Side-chain changes in a minibinder against a Rhodanobacter lytic transglycosylase

The target, a lytic transglycosylase from Rhodanobacter (possibly one domain of it): MPAMAVPALATIAPAPAIEPTVSSAARPGAAETDRSLLSDVSTMDLMMPIEEPDLDITSRQSLWSEIGKASGVDPLLLYSVALVESKALYPDGRVAPTPWLFRVNDHLVRGDRHDVQLAMAAASQFGSPVQDVGIMQVYYPMHRDAVRDPLTLLNPRTNITVAAKILHDGMHQTRDRVLGVGYYHSHTPTLARDYGTAVLTVYQRLNALHRKPGRGQVRAR

The starting binder, 66 residues long: MKIYFFRFFKGDKNEDERIMWNALSDVFVERAYYGIKSSPEEVFKELNDAEKRAEKKIKKRRRKKR

The predicted pose of the binder on its target:
Amino acid sequence: MPAMAVPALATIAPAPAIEPTVSSAARPGAAETDRSLLSDVSTMDLMMPIEEPDLDITSRQSLWSEIGKASGVDPLLLYSVALVESKALYPDGRVAPTPWLFRVNDHLVRGDRHDVQLAMAAASQFGSPVQDVGIMQVYYPMHRDAVRDPLTLLNPRTNITVAAKILHDGMHQTRDRVLGVGYYHSHTPTLARDYGTAVLTVYQRLNALHRKPGRGQVRAR
Amino acid sequence: MKIYFFRFFKGDKNEDERIMWNALSDVFVERAYYGIKSSPEEVFKELNDAEKRAEKKIKKRRRKKR
């Protein structure tokens, strides 16, 4: 199963119960982590280039458009899954999905790129059970044969590509669109319907915004 | 500066939960699609307002069912 169940309705609480931030950078063994991943070449080979890919959903050249087209999945639907799985509020006030989170031993690790990459390397070094990874929350254990190092799954291109195939395959197992989208999360019918409904609600809204040029049109300055 | 990670609501088990998800997701989706930038306080205020409106809608529907 590609993604773990999203926690039950933890309201995006009015009294900002949204947990800010990040496990501390003061992790035990930080220096050992750097050294024990001596395959700097393999770490560098698995990391994205310094320049980030175009993750803007409105860009025709976005990673969503590229991967969605190649995978036979609507880019807006793919982005809808990303919003459900990893939306964050950035320091500059932007809301967007983020690659920089993963779950290990049932604990969510999140932060900026540098901190999350170091935490993932440490988790790998200590053999900690890495679970949901990255912008689409791909469940790493189901993909160990295809992705040998979970650091690779932090890469947005890799993560979205794996996720698009999972979503595509789930949707083709049934004619019920809600259930098929829900298979990204679970093959238990009730859980699948709950998830699929949540994603398709986001998807419907994205389509409405996409088809109404000018409404709510706010230009970044 | 902090990145705020939202806890996810993964769908609805009943109509009340669906009404709430719809109201809250409108805030996230519009902001993400248009790249709207605002302070975390403004986002939290908008979410709180959306939640209150959804709660009123839920209460109104419950009274009609009685």

The site has a strand side and a helical side. The binder's opening loop runs along target Lys87, Ala88 and Leu89. Its first helix lies across target Ala198, Val202, Arg205, Leu206 and Leu209, and also meets Leu83 and Val95. Each variant is made from the best design so far, called the parent, and judged against it. All structures and outcomes here are computed predictions, not experimental measurements.

1. What happens when Y33L puts leucine in place of a tyrosine in the binder's first helix? Result: The modelled interface deteriorates sharply. Binder Tyr33 rests against target Ile57, Thr58, Leu206, Leu209 and His210, and hydrogen-bonds to the histidine. Leucine keeps only Leu206 and Leu209, and the binder shifts. The ring's reach and its hydroxyl probably let tyrosine link the target's loop and helix.

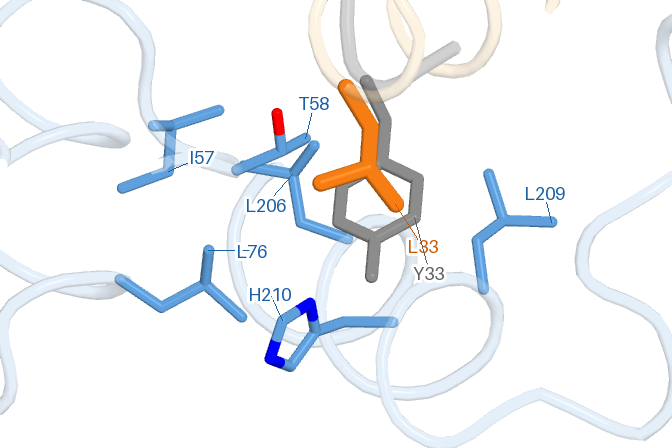
Y33L beside target Ile57, Thr58, Leu206, Leu209 and His210, with the old side chain gray, the new one orange and target residues blue. These views use one predicted model apiece and draw its polar contacts as dashes; a bond that most other predictions lack is treated as absent in the text.

2. How does A32L, one position earlier, fare? Result: It is computed to be strongly unfavorable. The methyl group of binder Ala32 sits against target Leu83 and Val95, whereas with leucine the binder cannot be placed reliably. The surroundings are hydrophobic, so the likely difficulty is size.

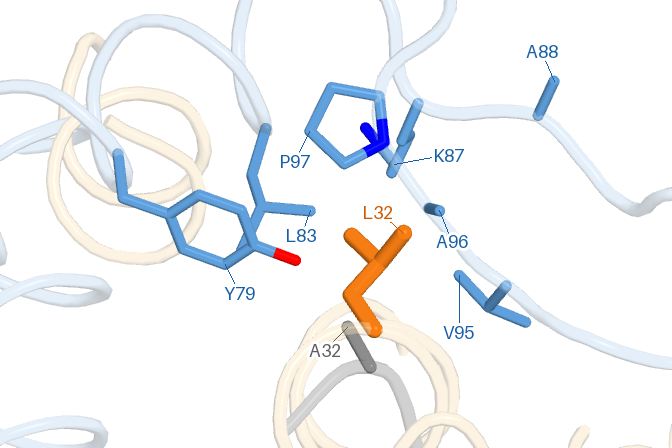
A32L laid onto the parent's pose, near target Tyr79, Leu83 and Val95.

3. What about valine at the same position, A32V? Result: The modelled interface deteriorates, though less than with leucine. Valine keeps target Leu83 and Val95 and adds Tyr79, but the binder moves and its Val29 leaves target Val202. Even modest extra bulk seems to displace the helix, so a contact gained locally can cost one elsewhere.

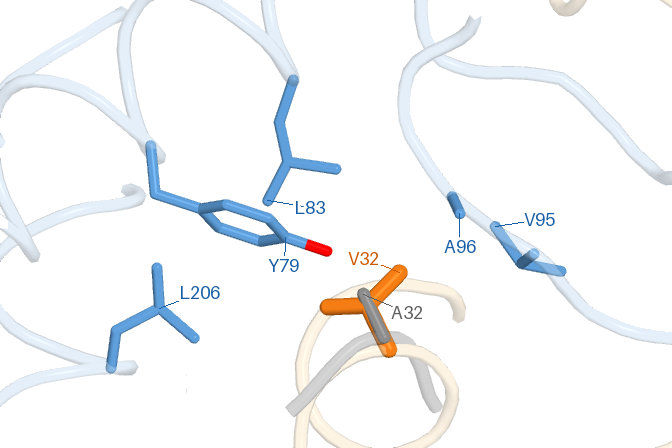
A32V with target Tyr79, Leu83 and Val95.

4. What follows from pairing F9Q in the opening loop with A32E? Result: The pair is computed to be highly unfavorable. In the parent, binder Phe9 only grazes target Ala198, while Ala32 meets target Leu83 and Val95. The variant has no dependable bound arrangement. Burying a carboxylate among hydrophobic groups is a plausible cause, although neither change is tested alone.

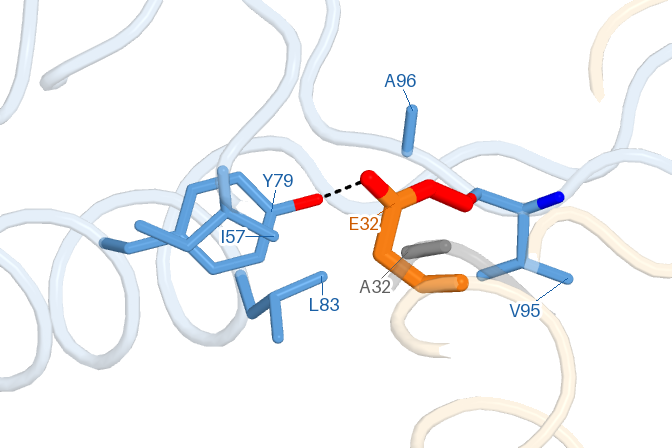
A32E with target Tyr79, Leu83 and Val95.

5. How do N22Q and A32W, both in the first helix, act together? Result: The modelled interface deteriorates greatly. Binder Asn22 merely brushes target Thr201 in the parent, and the variant's placement is too uncertain to assign contacts. Tryptophan probably overfills the space by target Leu83 and Val95, though the glutamine may contribute too.

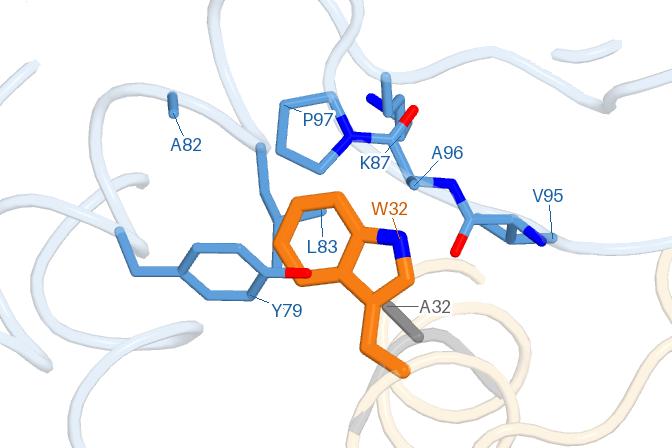
A32W laid onto the parent's pose, among target Tyr79, Leu83, Lys87 and Val95.

6. What does Y34K do near the end of that helix? Result: The modelled interface improves, and this variant becomes the parent. Binder Tyr34 lies against target Leu209, Arg215 and Gly216, while lysine only skims Leu209. The binder settles differently, and its Arg18 gains a salt bridge to target Asp194. The benefit may come from this repositioning, since the lysine's own contacts do not explain it.

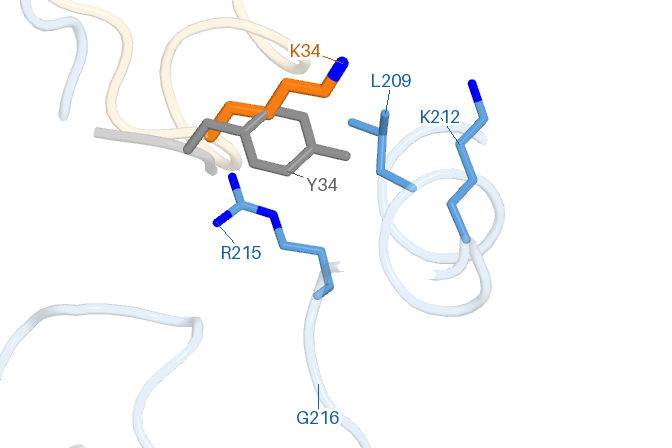
Y34K with target Leu209, Lys212, Arg215 and Gly216.

7. With binder Lys34 in place, what is the effect of A32M? Result: This change is computed to be very unfavorable. Alanine's fit against target Leu83 and Val95 gives way to a binder with no trustworthy placement. Methionine is flexible and unbranched, which suggests that volume matters here whatever the shape.

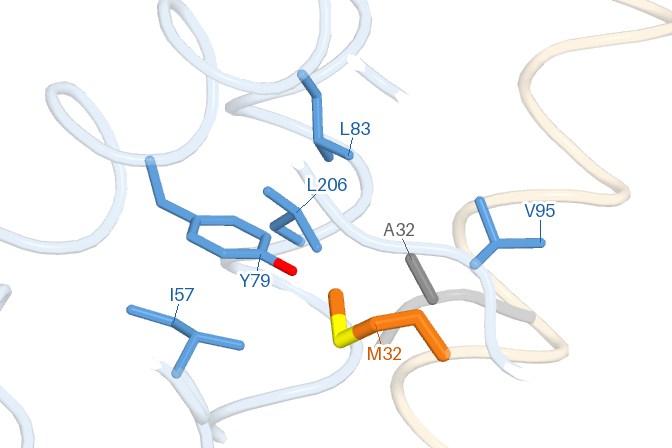
A32M with target Tyr79, Leu83, Val95 and Leu206.

8. What comes of F8M in the opening loop with E51K in the second helix? Result: The modelled interface holds about level, and the parent stays. Binder Phe8 contacts target Val84, Tyr195 and Ala198, but methionine finds no lasting partner, and binder position 51 has none in either form. Binder Phe6 also loses its backbone hydrogen bond to target Lys87. The contacts leave unclear why these losses cost so little.

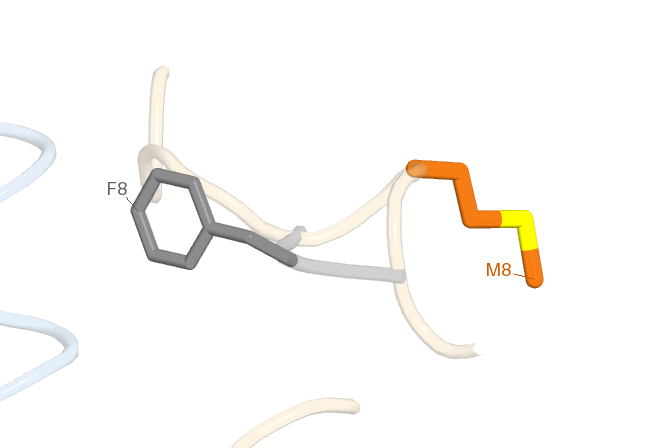
F8M with the parent laid onto the variant's pose, and no target residue near enough to draw.

9. How does the binder respond to two new tyrosines, F6Y and R31Y? Result: The modelled interface deteriorates severely. Binder position 6 still touches target Lys87 but loses the backbone hydrogen bond to it and the contact with Leu89. Binder position 31 keeps target Val95 but no longer bonds to the Gly93 backbone. Salt bridges to target Asp194 and Arg205 also break as the binder shifts. Either change could be responsible.

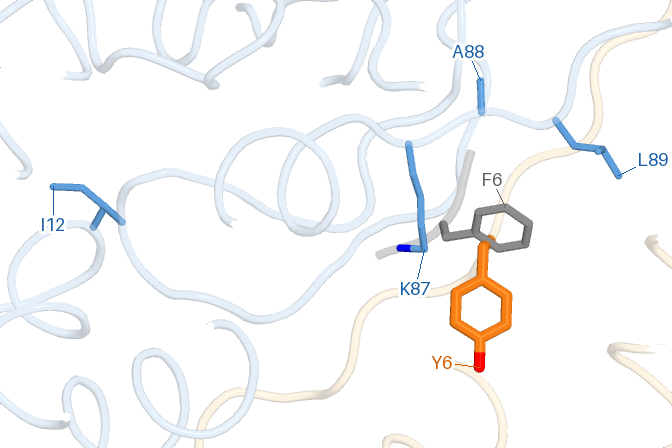
F6Y with target Ile12, Lys87, Ala88 and Leu89.

10. What if two loop positions change charge, through M1R and K37D? Result: The combination is computed to be strongly unfavorable. Binder Met1 has no stable contact in the parent, and arginine scarcely reaches target Pro91. Binder Lys37 lies at the edge of target Asp92, so aspartate brings two negative charges together. Repulsion may drive the accompanying shift, in which binder Glu30 leaves target Arg205 and Leu209, but K37D is not tested alone.

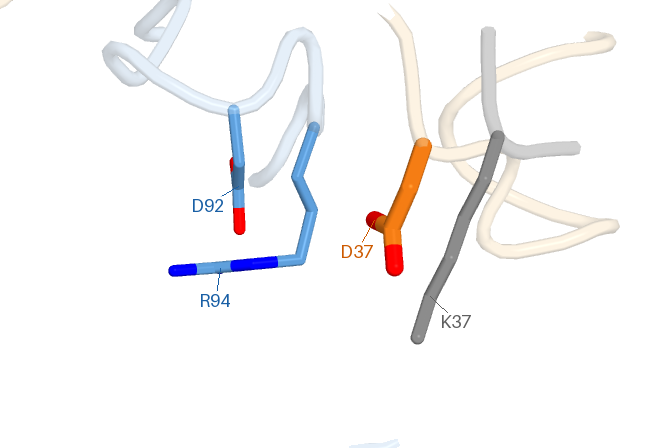
K37D with target Asp92 and Arg94.

11. What does S38L do in the loop between the binder's helices? Result: There is a large deterioration in the modelled interface. Binder Ser38 pairs its backbone with target Asp92 and Gly93, and leucine keeps only the Gly93 bond. The binder moves, and its Phe6 loses the backbone bond to target Lys87. A small polar residue may suit the loop shape needed for this pairing.

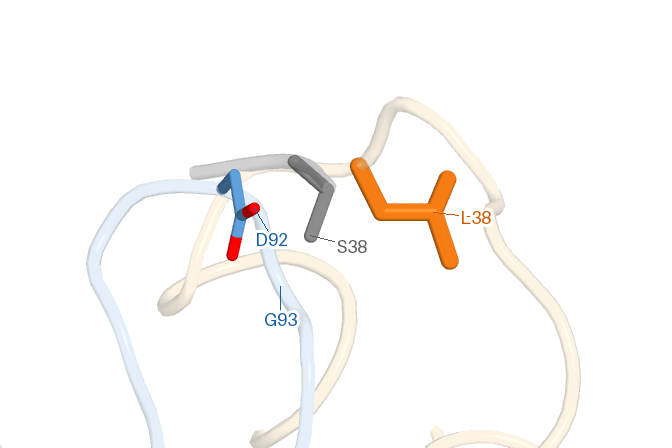
S38L with target Asp92 and Gly93.

12. What happens when F6Q and Y33D replace two rings with polar groups? Result: Together they are computed to be highly unfavorable. In the parent, binder Phe6 holds target Lys87 and Leu89, and binder Tyr33 spans the patch around target Ile57 and Leu206. No reliable complex emerges for the variant, plausibly because both sides of the site lose hydrophobic cover at once.

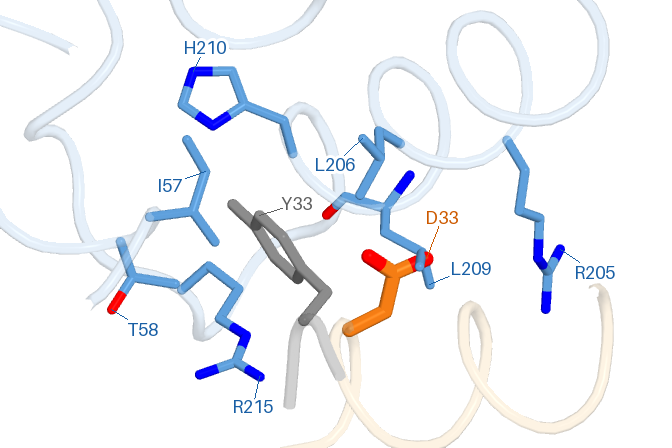
Y33D laid onto the parent's pose, near target Ile57, Thr58, Leu206, Leu209 and His210.

13. How does F8K fare alongside N48D in the second helix? Result: The modelled interface improves, and both changes pass into the new parent. Binder position 8 leaves target Val84, Tyr195 and Ala198 for a more polar spot. There lysine forms a salt bridge with target Glu85, hydrogen-bonds to Gln137 and lies against Leu108, partners suited to a charged tip on a hydrocarbon stem. Binder position 48 makes no lasting contact before or after, so lysine is the likelier contributor, though this is not isolated.

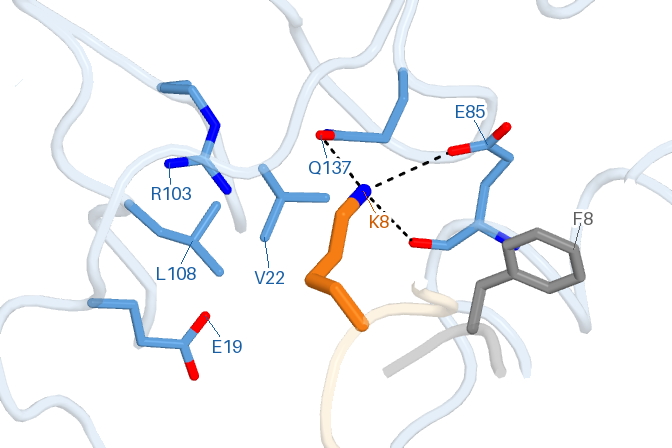
F8K with the parent laid onto the variant's pose, near target Glu85, Leu108 and Gln137.

14. What is the effect of two hydrophobic exchanges, F9I and V29L? Result: The modelled interface deteriorates steeply. In this parent, binder Phe9 covers target Val84, Tyr195 and Ala198, and isoleucine holds none of them. Binder Leu29 meets target Val202, Arg205 and Leu206 just as valine does, yet the pose moves and binder Trp21 loses target Val84 and Ala198. The missing ring, the bulkier helix residue or both may be at fault.

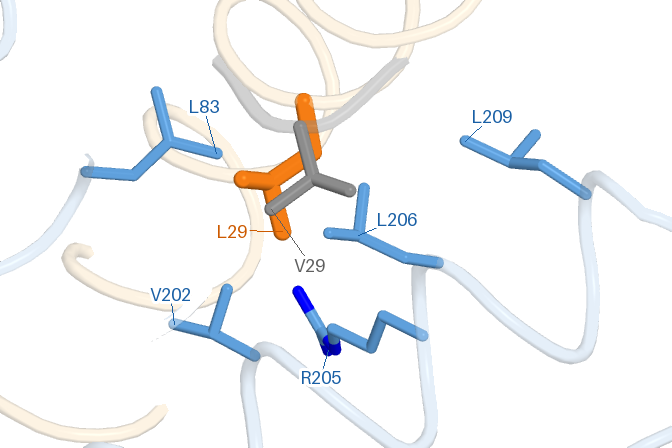
V29L with target Val202, Arg205 and Leu206.

15. What do F5W and D12F do in the opening loop? Result: They are computed to be favorable, and both are carried forward. At binder position 5, tryptophan keeps target Ala88, Thr98 and Arg110, gives up Gly111 and adds Trp100 and Leu101. Binder Asp12 hardly meets target Asp194 and Ala198, whereas phenylalanine lies on both and on Thr197, with a backbone hydrogen bond to Asp194. Broader packing and the removal of an acid near another acid may each help, but their shares cannot be separated.

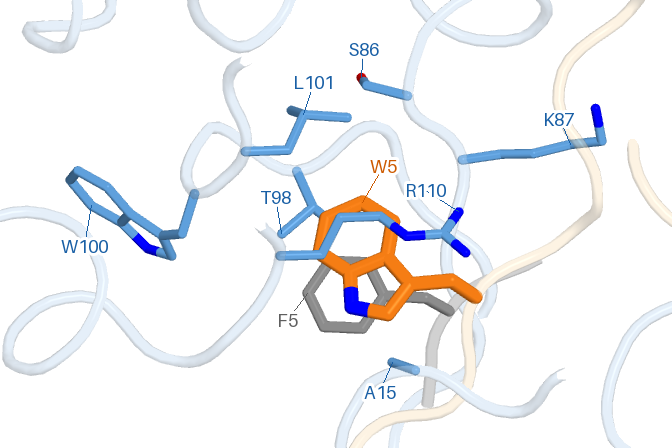
F5W with target Thr98, Trp100, Leu101 and Arg110.

16. What about F9I paired with V43M in the second helix? Result: This variant is computed to be strongly unfavorable, and the parent stands. Binder Phe9 contacts target Val84, Asp194, Tyr195 and Ala198, of which isoleucine retains only Ala198. Binder Met43 keeps target Leu89 but loses Gly93, and binder Trp5 slips off target Trp100 and Leu101. Both variants containing F9I fare badly, which suggests that the ring matters, although each carries a second change.

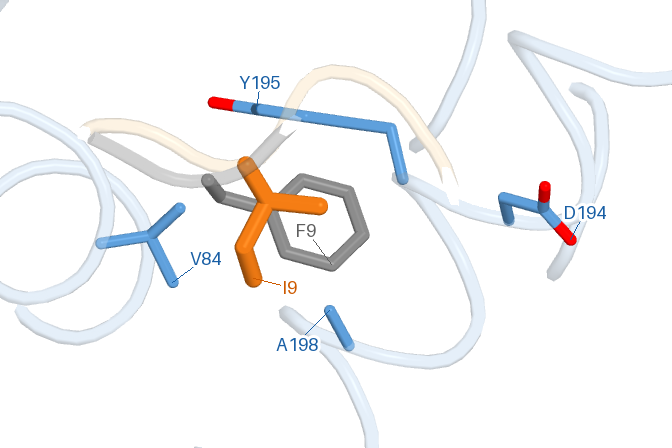
F9I with target Val84, Asp194, Tyr195 and Ala198.

The best design overall is variant 15, which carries F5W, F8K, D12F, Y34K and N48D. Its modelled interface is confidently predicted and improves greatly on the start.

Its sequence: MKIYWFRKFKGFKNEDERIMWNALSDVFVERAYKGIKSSPEEVFKELDDAEKRAEKKIKKRRRKKR

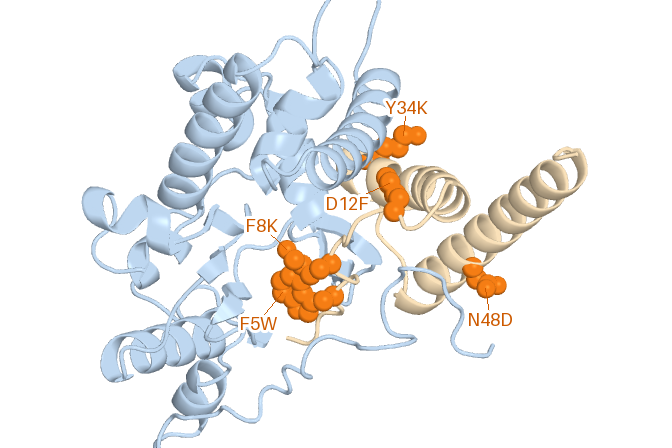
The whole final complex, with the target pale blue, the binder pale orange and the side chains that differ from the start as orange spheres.

What, then, does this target want from a binder? In the first helix, the predictions favor tyrosine at position 33, reaching from target Ile57 to His210, and alanine at 32 against target Leu83 and Val95. They prefer lysine to tyrosine at 34. In the best design, binder Trp21 and Val29 cover the target's helical face, flanked by salt bridges from binder Arg18 and Glu30 to target Asp194 and Arg205.

In the opening loop, the predictions favor aromatic side chains at 5, 6, 9 and 12 and a lysine at 8 facing target Glu85, although this evidence comes from paired changes. Backbone hydrogen bonds from binder Tyr4 and Ser38 hold the strand side. The things to avoid, by these predictions, are added bulk at binder position 32, leucine at 33 or 38, and probably an acid beside target Asp92 or the loss of the binder's Phe9 ring.